An antibody Fv against a loop-rich face of a bacterial RidA family protein

The binder covered a patch of the target built almost entirely from loops. One stretch was acidic and studded with prolines, a second mixed charged, polar and nonpolar residues around an exposed arginine, and a third added a small greasy edge. A single glutamate contributed from a helix.

The target was a RidA family protein from bacteria, and the sequence used may be one domain of it. Structures and outcomes alike were computed, not measured: every verdict on binding below is a prediction resting on a modeled interface.

Target: MANHDIDFLPDPDPESISSDVAGFGGLLVSTQIPTRADGSLELGDIVEQSECTLQALKTALEKAGSGMDRVLHLTIYLTDMADRAAFNEVYQRFFSKPWPVRAAVGVAALAVPGMRVEVTAMAARV

The binder was an antibody Fv with a heavy chain (HC) and a light chain (LC), each numbered sequentially from its first residue.

Starting design, HC then LC: VH: EVQLVQSGPELKKPGASVKVSCKASGYTIDKIAINWVRQAPGQGLEWMGWIIGDDDETTYADDFKGRFVFSLDTSVSTAYLQISSLKAEDTAVYYCERYYRKSNWGQGTLVTVSS VL: DIQVTQSPSSLSASVGDRVTITCITSTDVKKSLNWYQQKPGKVPKLLISGASNLQPGVPSRFSGSGSGTDFTLTISSLQPEDVATYYCLQYRNNLRTFGQGTKVEIK

A model of the two together, with the target as the first chain:
């Protein structure tokens, strides 16, 4: 039964109540926020936060045996929809054709004050 | 659950070296940066720098470039601070700190440099 | 290099007083500023991250505000257990800078 093929890449923080990546068969799911390599949050402008968040996604997917070129769907949460154009410019540095399916959604707040972007991706396992 | 346990106090003479250890439990040390912070007696906190990962990526504050060396031994989940050519002004408590959205501190290691 | 200046360097207040500590940075750090508490003889403890995000277990009388270059830590009603030195820390880039600290005492 394929439904027993669930696996997880744990969050680097062992006290976290979420995983870095979850997998089911050939499908991977990951949610990323603008976490720098040193563990601090990038609370700069939307360009800095977008780059940090998409780099964190790239790193997480690569550790899980996938990559940005295998992303099927990207959900983009923004606290200010005026930021979407700037996010899209950064996004085009991490993705190329064929493009993933996308949803960009404005939200009232994200979990940490000052955070402007969060992304959730569905990706194909290699 | 995350705990950082540092080595005990050190008494050294000027010109000697010291190696302070910071043993981590409850997380994977190679994925989260370890910061080093100095506090001289009666003084404030001073950020020295950090080290991250198996590749030993380091950043040092300007005042700590040279005699201060950070290292990691992931096989024993331990970060190290080595100070060479000790001077009297190196007398301080040295803290390790893990920061990944949250902050956890070691108990501090007093290094005393005296003739 | 981003410089961080705290004021005052020390203060004395009565139990129940509102206490305000200011941290000013030399350049715009957005919201990348933390507040730490260090009680006498103890290790530092993170109180507030990202200018205003109160850490779990920290009493609600503590609050942080500000963005850019001007930041404030407020204790709405000072308690005896709040005797400590308070530090801000900027982390705009890969480097970090502590403020000089503010020693808070009870009259």
């Amino acid at each position: 039964m394929a439904n027993h093929d669930i696996d997880f890449l744990p969050d680097p923080d062992p006290e976290s109540i979420s995983s870095d990546v979850a997998g089911f068969g050939g499908l991977l799911v990951s949610t990323q926020i603008p976490t720098r390599a040193d563990g601090s949050l990038e609370l700069g402008d939307i360009v800095e936060q977008s780059e940090c968040t998409l780099q964190a996604l790239k790193t997480a997917l690569e550790k899980a045996g996938s990559g940005m070129d295998r992303v099927l769907h990207l959900t983009i949460y923004l606290t200010d929809m005026a930021d979407r154009a700037a996010f899209n410019e950064v996004y085009q540095r991490f993705f190329s054709k064929p493009w993933p399916v996308r949803a960009a959604v404005g939200v009232a707040a994200l979990a940490v004050p000052g955070m402007r972007v969060e992304v959730t991706a569905m990706a194909a396992r290699v | 659950e995350v705990q950082l346990v540092q080595s005990g106090p050190e008494l050294k003479k000027p010109g000697a070296s010291v190696k302070v250890s910071c043993k981590a439990s409850g997380y994977t040390i190679d994925k989260i940066a370890i910061n080093w912070v100095r506090q001289a007696p009666g003084q404030g906190l001073e950020w020295m720098g950090w080290i991250i990962g198996d590749d030993d990526e380091t950043t040092y504050a300007d005042d700590f470039k040279g005699r201060f060396v950070f290292s990691l031994d992931t096989s024993v989940s331990t970060a190290y601070l080595q100070i060479s050519s000790l001077k009297a002004e190196d007398t301080a408590v040295y803290y390790c700190e893990r920061y990944y959205r949250k902050s956890n501190w070691g108990q501090g290691t007093l290094v005393t440099v005296s003739s | 290099d981003i410089q961080v200046t705290q004021s005052p360097s020390s203060l004395s207040a009565s139990v129940g007083d509102r206490v305000t500590i200011t941290c000013i940075t030399s350049t715009d750090v957005k919201k990348s500023l933390n507040w730490y508490q260090q009680k006498p003889g103890k290790v530092p403890k993170l109180l507030i991250s990202g200018a205003s995000n109160l850490q779990p277990g920290v009493p609600s009388r503590f609050s942080g505000s500000g963005s850019g270059t001007d930041f404030t830590l407020t204790i709405s009603s000072l308690q005896p257990e709040d005797v400590a030195t308070y530090y801000c820390l900027q982390y705009r880039n890969n480097l970090r800078t502590f403020g000089q600290g503010t020693k808070v005492e009870i009259k």

On the target, the acidic stretch ran from Asp11 to Glu15, the mixed one from Ile33 to Gly44, and the greasy edge from Val112 to Gly114; the helical residue was Glu48. In the starting model, HC CDR3 did much of the work. HC Arg101 formed a salt bridge with target Asp11 and also contacted Ile33, Thr35 and Gly39; HC Lys102 bridged to Asp13 and Glu15; HC Tyr99 lay against Ser40, and HC Tyr100 against the Pro12/Gly39 region. On the other side, LC Tyr91 and LC Arg92 made backbone hydrogen bonds to target Arg36, while LC Arg96 paired with Asp38. Each candidate below was built on the parent, meaning the best design up to that point.

The first candidate joined two mutations, HC Lys102Arg/LC Lys31Met. The thing to know about this pair is that it was predicted to strengthen the interaction with the target. In HC CDR3, Arg102 kept the old lysine's salt bridges to target Asp13 and Glu15 and added packing against Glu15. In LC CDR1, Lys31 had rested on Leu43 and Gly114; Met31 contacted Leu43 and Pro113. An uncharged side chain probably suits those nonpolar neighbors better than lysine, though the two mutations were never separated. Both were carried into the new parent.

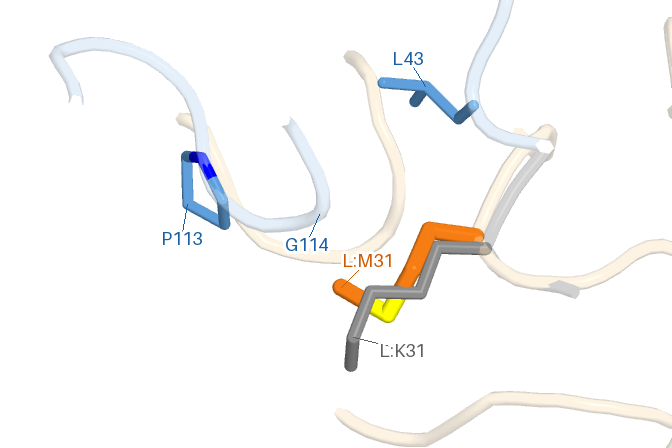
Close-up of LC Lys31Met near target Leu43, Pro113 and Gly114, with the old side chain in gray, the new one in orange and the target's residues in blue. In every panel, a dashed line is a polar contact in that particular model; a bond that most other predictions lack is treated as absent in the text.

Next came HC Ile52Val/LC Tyr91Trp. Predicted affinity after this pair stood below that of the parent. HC Ile52, in CDR2, had touched target Ala37 and Asp38; the smaller valine kept only Asp38. In LC CDR3, Trp91 retained the backbone hydrogen bond to Arg36 and the contact with Ser40, and gained Leu41 and Leu43. More contact at LC 91 thus did not bring a better prediction. The shorter side chain at HC 52 may have contributed, but the pair cannot say which change mattered. The parent stayed as it was.

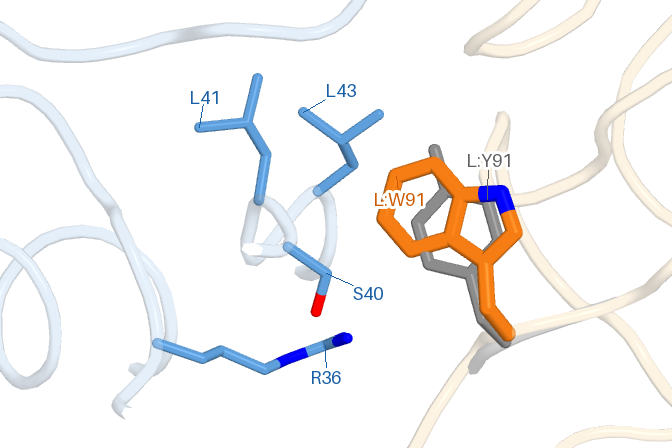
Close-up of LC Tyr91Trp with target Arg36, Ser40, Leu41 and Leu43.

The following candidate combined HC Tyr27Trp/LC Arg96Tyr, a pair predicted to be affinity-reducing. HC residue 27, in CDR1, packed on target Pro14 both before and after, so the contacts showed little change there. LC Arg96, in CDR3, had held a salt bridge to Asp38 and a hydrogen bond to Ser40, despite sitting near the like-charged Arg36. Tyr96 offered Asp38 only a hydrogen bond. Losing a positive charge opposite an aspartate is a plausible reason for the drop, although the tryptophan came along with it. Neither mutation was kept.

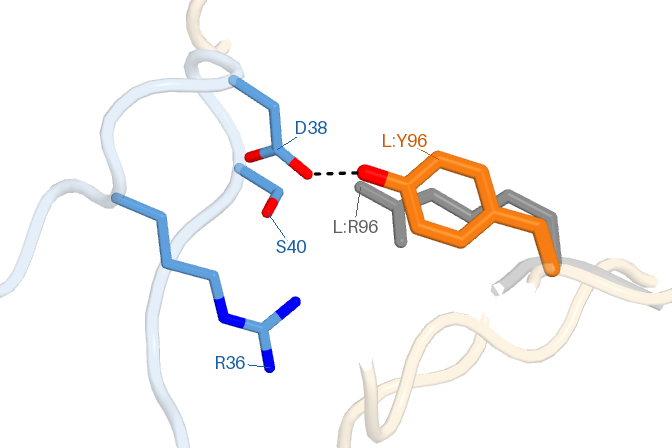
Close-up of LC Arg96Tyr with target Arg36, Asp38 and Ser40.

LC Tyr91Arg was then tested alone. Placed in the parent, it was predicted to shift binding to the target unfavorably, and by a large margin. The parent's Tyr91 made a backbone hydrogen bond to target Arg36 and packed on Ser40. The model could not place Arg91 with any confidence, so its contacts cannot be read. One likely problem is charge, since a new arginine here would sit close to target Arg36 and be repelled by it. The parent kept its tyrosine.

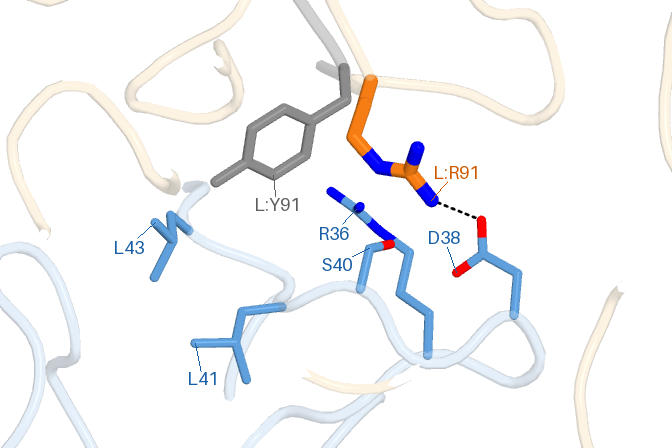
Close-up of LC Tyr91Arg with target Arg36, Asp38, Ser40, Leu41 and Leu43.

LC Ser32Met, in CDR1, was another single mutation. The thing to know about it is that it was predicted to strengthen the interaction with the target. Serine had only grazed Arg36 and Leu43, whereas Met32 packed against Glu42 and Leu43. Nearby, the side chain of LC Tyr91 gained a hydrogen bond to the backbone of Leu41. There were costs too: LC Lys30 lost its packing on Leu43, and LC Arg92 its salt bridge to Glu42. The added nonpolar contact on Leu43 presumably outweighed them. Met32 joined the parent.

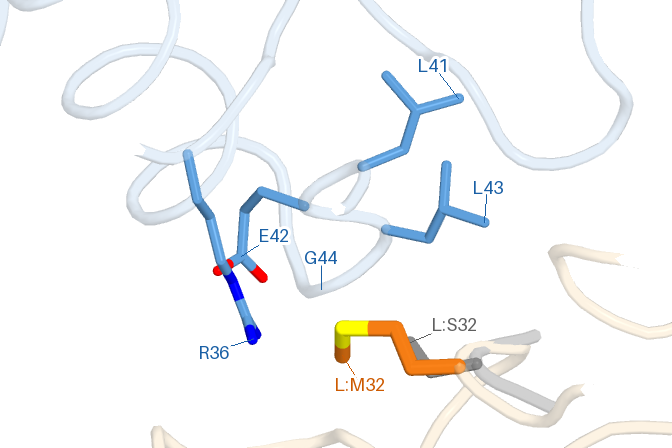
Close-up of LC Ser32Met with target Arg36, Leu41, Glu42, Leu43 and Gly44.

HC Tyr100Asp followed, in CDR3. Predicted affinity after this mutation stood below that of the parent. Tyr100 had packed on target Pro12, Thr35 and Gly39. Asp100 gave that up and lay near Asp13, another negative charge. Its neighbor HC Arg101 also lost the salt bridge to Asp11, the packing on Ile33 and the hydrogen bond to Thr35, while HC Arg102 gained packing on Asp13. An acidic side chain facing an acidic loop is the simplest explanation. Tyr100 remained in the parent.

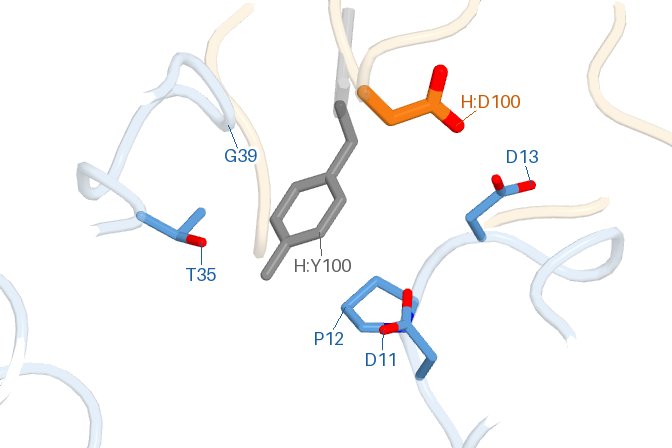
Close-up of HC Tyr100Asp with target Asp11, Pro12, Asp13, Thr35 and Gly39.

HC Ile32Val/LC Tyr91Leu came next, and was predicted to be roughly affinity-neutral. HC Ile32, in CDR1, had packed on target Pro12, and valine made only slight contact with it. Leu91 kept the backbone hydrogen bond to Arg36 but lost the tyrosine's packing on Ser40 and its side-chain hydrogen bond to the backbone of Leu41. Elsewhere, HC Arg98 gained a hydrogen bond to the backbone of Pro12, and LC Met32 packed on Arg36. These gains may have offset the losses, but the contacts do not settle it. The parent was unchanged.

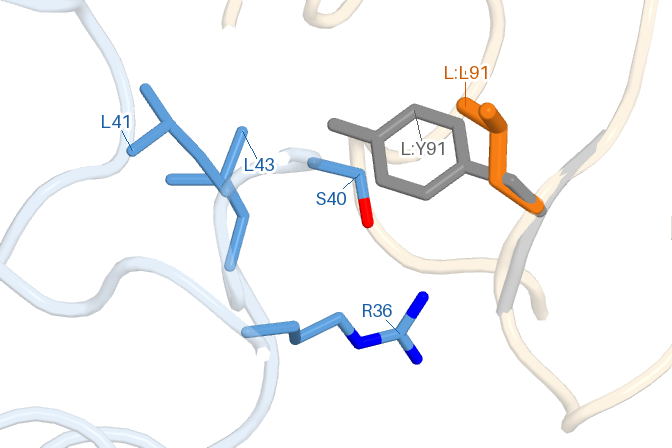
Close-up of LC Tyr91Leu with target Arg36, Ser40, Leu41 and Leu43.

The next pair was HC Ala33Lys/HC Tyr99Trp. Placed in the parent, it was predicted to shift binding to the target unfavorably, and strongly so. HC Ala33, in CDR1, had packed on target Asp38, and HC Tyr99, in CDR3, on Gly39 and Ser40. Neither new side chain could be positioned reliably in the model. On charge alone, lysine near Asp38 might have looked reasonable, but both replacements are larger than the originals, and the bulk may have been hard to accommodate. Which one did the harm is unresolved, and neither was retained.

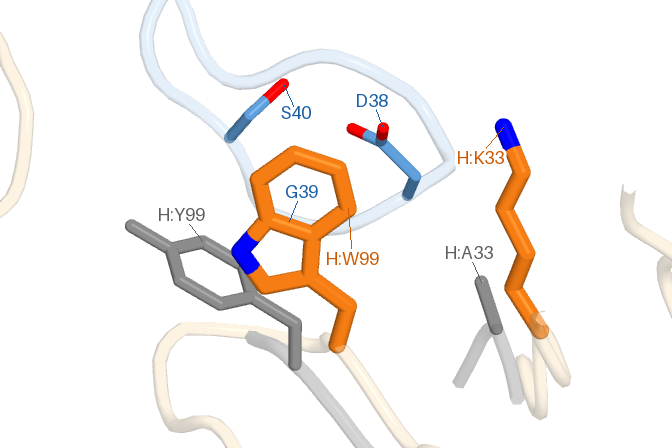
Close-up of HC Tyr99Trp and HC Ala33Lys with target Asp38, Gly39 and Ser40.

HC Tyr99Phe/LC Tyr91Asp was tried after that. The thing to know about this pair is that it was predicted to weaken the interaction with the target, by a wide margin. HC Phe99 still packed on Gly39 and Ser40. LC Asp91 formed a salt bridge with target Arg36, and LC Asn94 gained a hydrogen bond to the same residue. Yet LC Arg92 lost its backbone hydrogen bond to Arg36, and HC Arg101 lost its packing on Ile33 and its hydrogen bond to Thr35. The new ion pair evidently did not make up for the rest in the prediction, and the two mutations cannot be weighed separately. The parent stood.

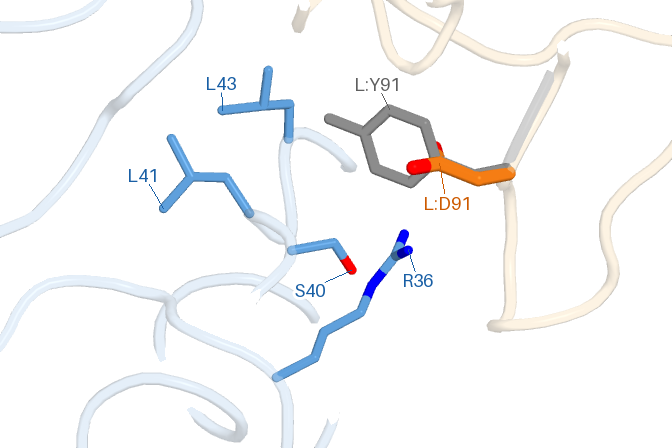
Close-up of LC Tyr91Asp with target Arg36, Ser40, Leu41 and Leu43.

LC Asn53Leu, in CDR2, was examined by itself. Predicted affinity after this mutation stood about level with that of the parent. Asn53 had only brushed target Val112, and Leu53 packed on it. Nonpolar met nonpolar, but the extra contact was probably too small to register. Asn53 was kept.

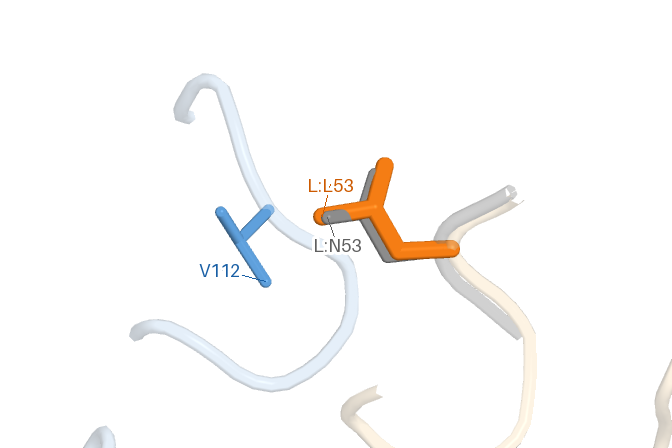
Close-up of LC Asn53Leu with target Val112.

Another pair revisited two earlier positions, HC Tyr27Arg/LC Arg96Ile, and was predicted to be strongly affinity-reducing. In the parent, HC Tyr27 packed on target Pro14 and LC Arg96 held its salt bridge to Asp38. Neither replacement had a trustworthy placement. Isoleucine cannot pair with an aspartate, which fits the earlier drop with tyrosine at LC 96, but the HC mutation again clouds the credit. Both original residues stayed.

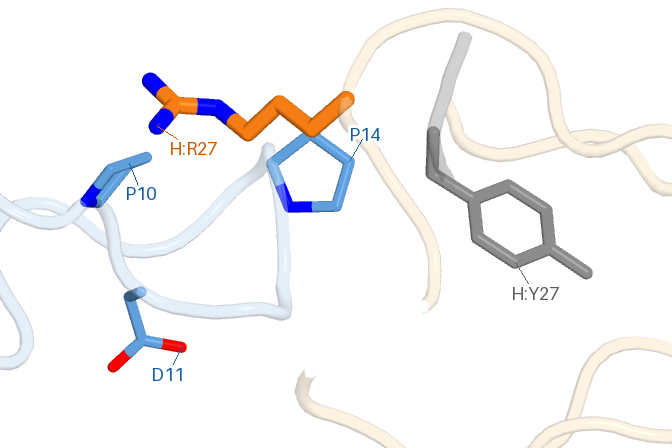
Close-up of HC Tyr27Arg with target Pro10, Asp11 and Pro14.

HC Tyr99Asp put a single change at a position so far altered only in pairs. Placed in the parent, it was predicted to shift binding to the target unfavorably, again by a large margin. Tyr99 had packed on Gly39 and Ser40; Asp99 scarcely reached Gly39, and HC Arg101 lost its packing on Ile33. Swapping a broad aromatic ring for a small charged group likely left this part of the surface poorly covered. Tyr99 remained.

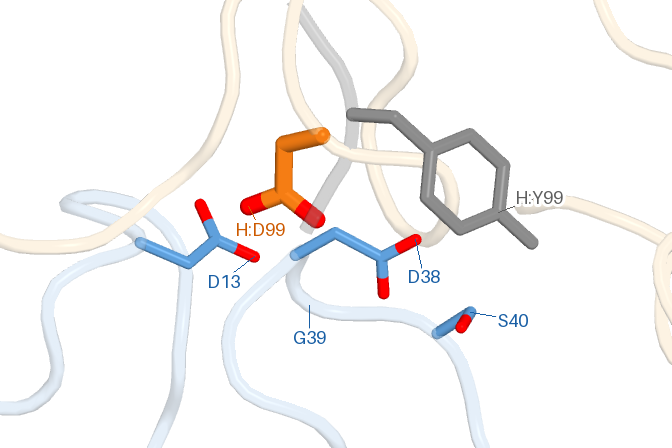
Close-up of HC Tyr99Asp with target Asp13, Asp38, Gly39 and Ser40.

HC Ile32Ala/LC Ser52Ala changed one residue in each chain. The thing to know about this pair is that it was predicted to strengthen the interaction with the target. HC Ile32 had packed on target Pro12, and Ala32 made no steady contact at all. In LC CDR2, Ser52 had hardly met Pro113, while Ala52 packed on it. Around them, HC Arg101 gained packing on Thr35, LC Met31 on Gly114 and LC Asn53 on Pro113. The less polar alanine may suit Pro113, but the contribution of each mutation is unknown. Both entered the parent.

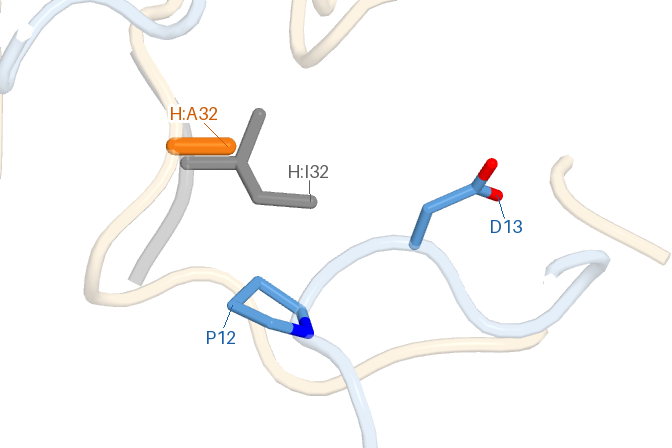
Close-up of HC Ile32Ala with target Pro12 and Asp13.

HC Tyr99Leu/LC Asn53Leu was then built on that parent. Predicted affinity after this pair stood below that of the parent. HC Leu99 held on to Ser40 but lost Gly39. LC Asn53 had by now been touching both Val112 and Pro113, and Leu53 kept only Val112; LC Met31 also lost Gly114. Leucine is nonpolar but lacks tyrosine's aromatic ring, which may explain part of the drop. The parent was left alone.

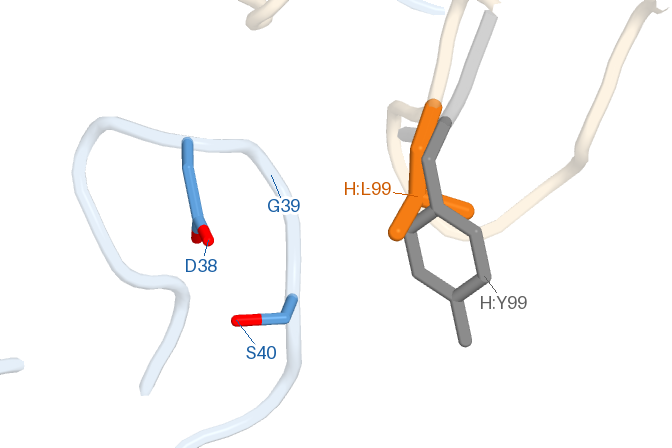
Close-up of HC Tyr99Leu with target Asp38, Gly39 and Ser40.

The best design overall was therefore the parent carrying HC Ile32Ala and Lys102Arg with LC Lys31Met, Ser32Met and Ser52Ala. It was predicted to bind far better than the starting design.

Best design, HC then LC: VH: EVQLVQSGPELKKPGASVKVSCKASGYTIDKAAINWVRQAPGQGLEWMGWIIGDDDETTYADDFKGRFVFSLDTSVSTAYLQISSLKAEDTAVYYCERYYRRSNWGQGTLVTVSS VL: DIQVTQSPSSLSASVGDRVTITCITSTDVKMMLNWYQQKPGKVPKLLISGAANLQPGVPSRFSGSGSGTDFTLTISSLQPEDVATYYCLQYRNNLRTFGQGTKVEIK

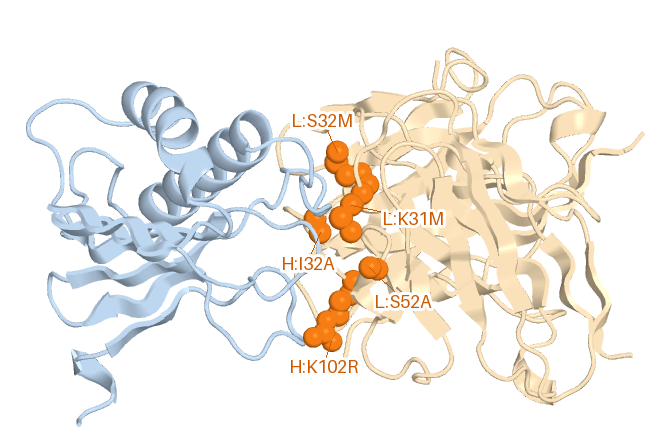
The whole final complex, with the target in pale blue, the binder in pale orange and the side chains that differ from the start as orange spheres.

Taken together, the predictions favor a binder that answers each part of this surface in kind. The acidic loop from Asp11 to Glu15 wants positive charge, supplied by HC Arg101 and Arg102, with HC Tyr100 lying across Pro12, Thr35 and Gly39; an aspartate at HC 100 was unfavorable on its own. Gly39 and Ser40 want HC Tyr99. Aspartate there was strongly unfavorable alone, and tryptophan, phenylalanine and leucine all appeared in weaker candidates, though always beside another mutation.

Leu43 and the Val112 to Gly114 edge favor modest nonpolar side chains from the LC. Met32 has the clearest support, having been tested alone; Met31 and Ala52 arrived in favorable pairs, and leucine at LC 53 brought no gain alone. Near target Arg36, LC Tyr91 is best left in place: arginine was strongly unfavorable alone, tryptophan and aspartate sat in weaker pairs despite their added contacts, and leucine was merely tolerated in another. Asp38 appears to want LC Arg96, since both candidates lacking it fell, each with HC Tyr27 also changed. The things to avoid are negative charge at HC 99 and 100, an arginine at LC 91 beside target Arg36, and the assumption that more contacts must mean a better predicted binder.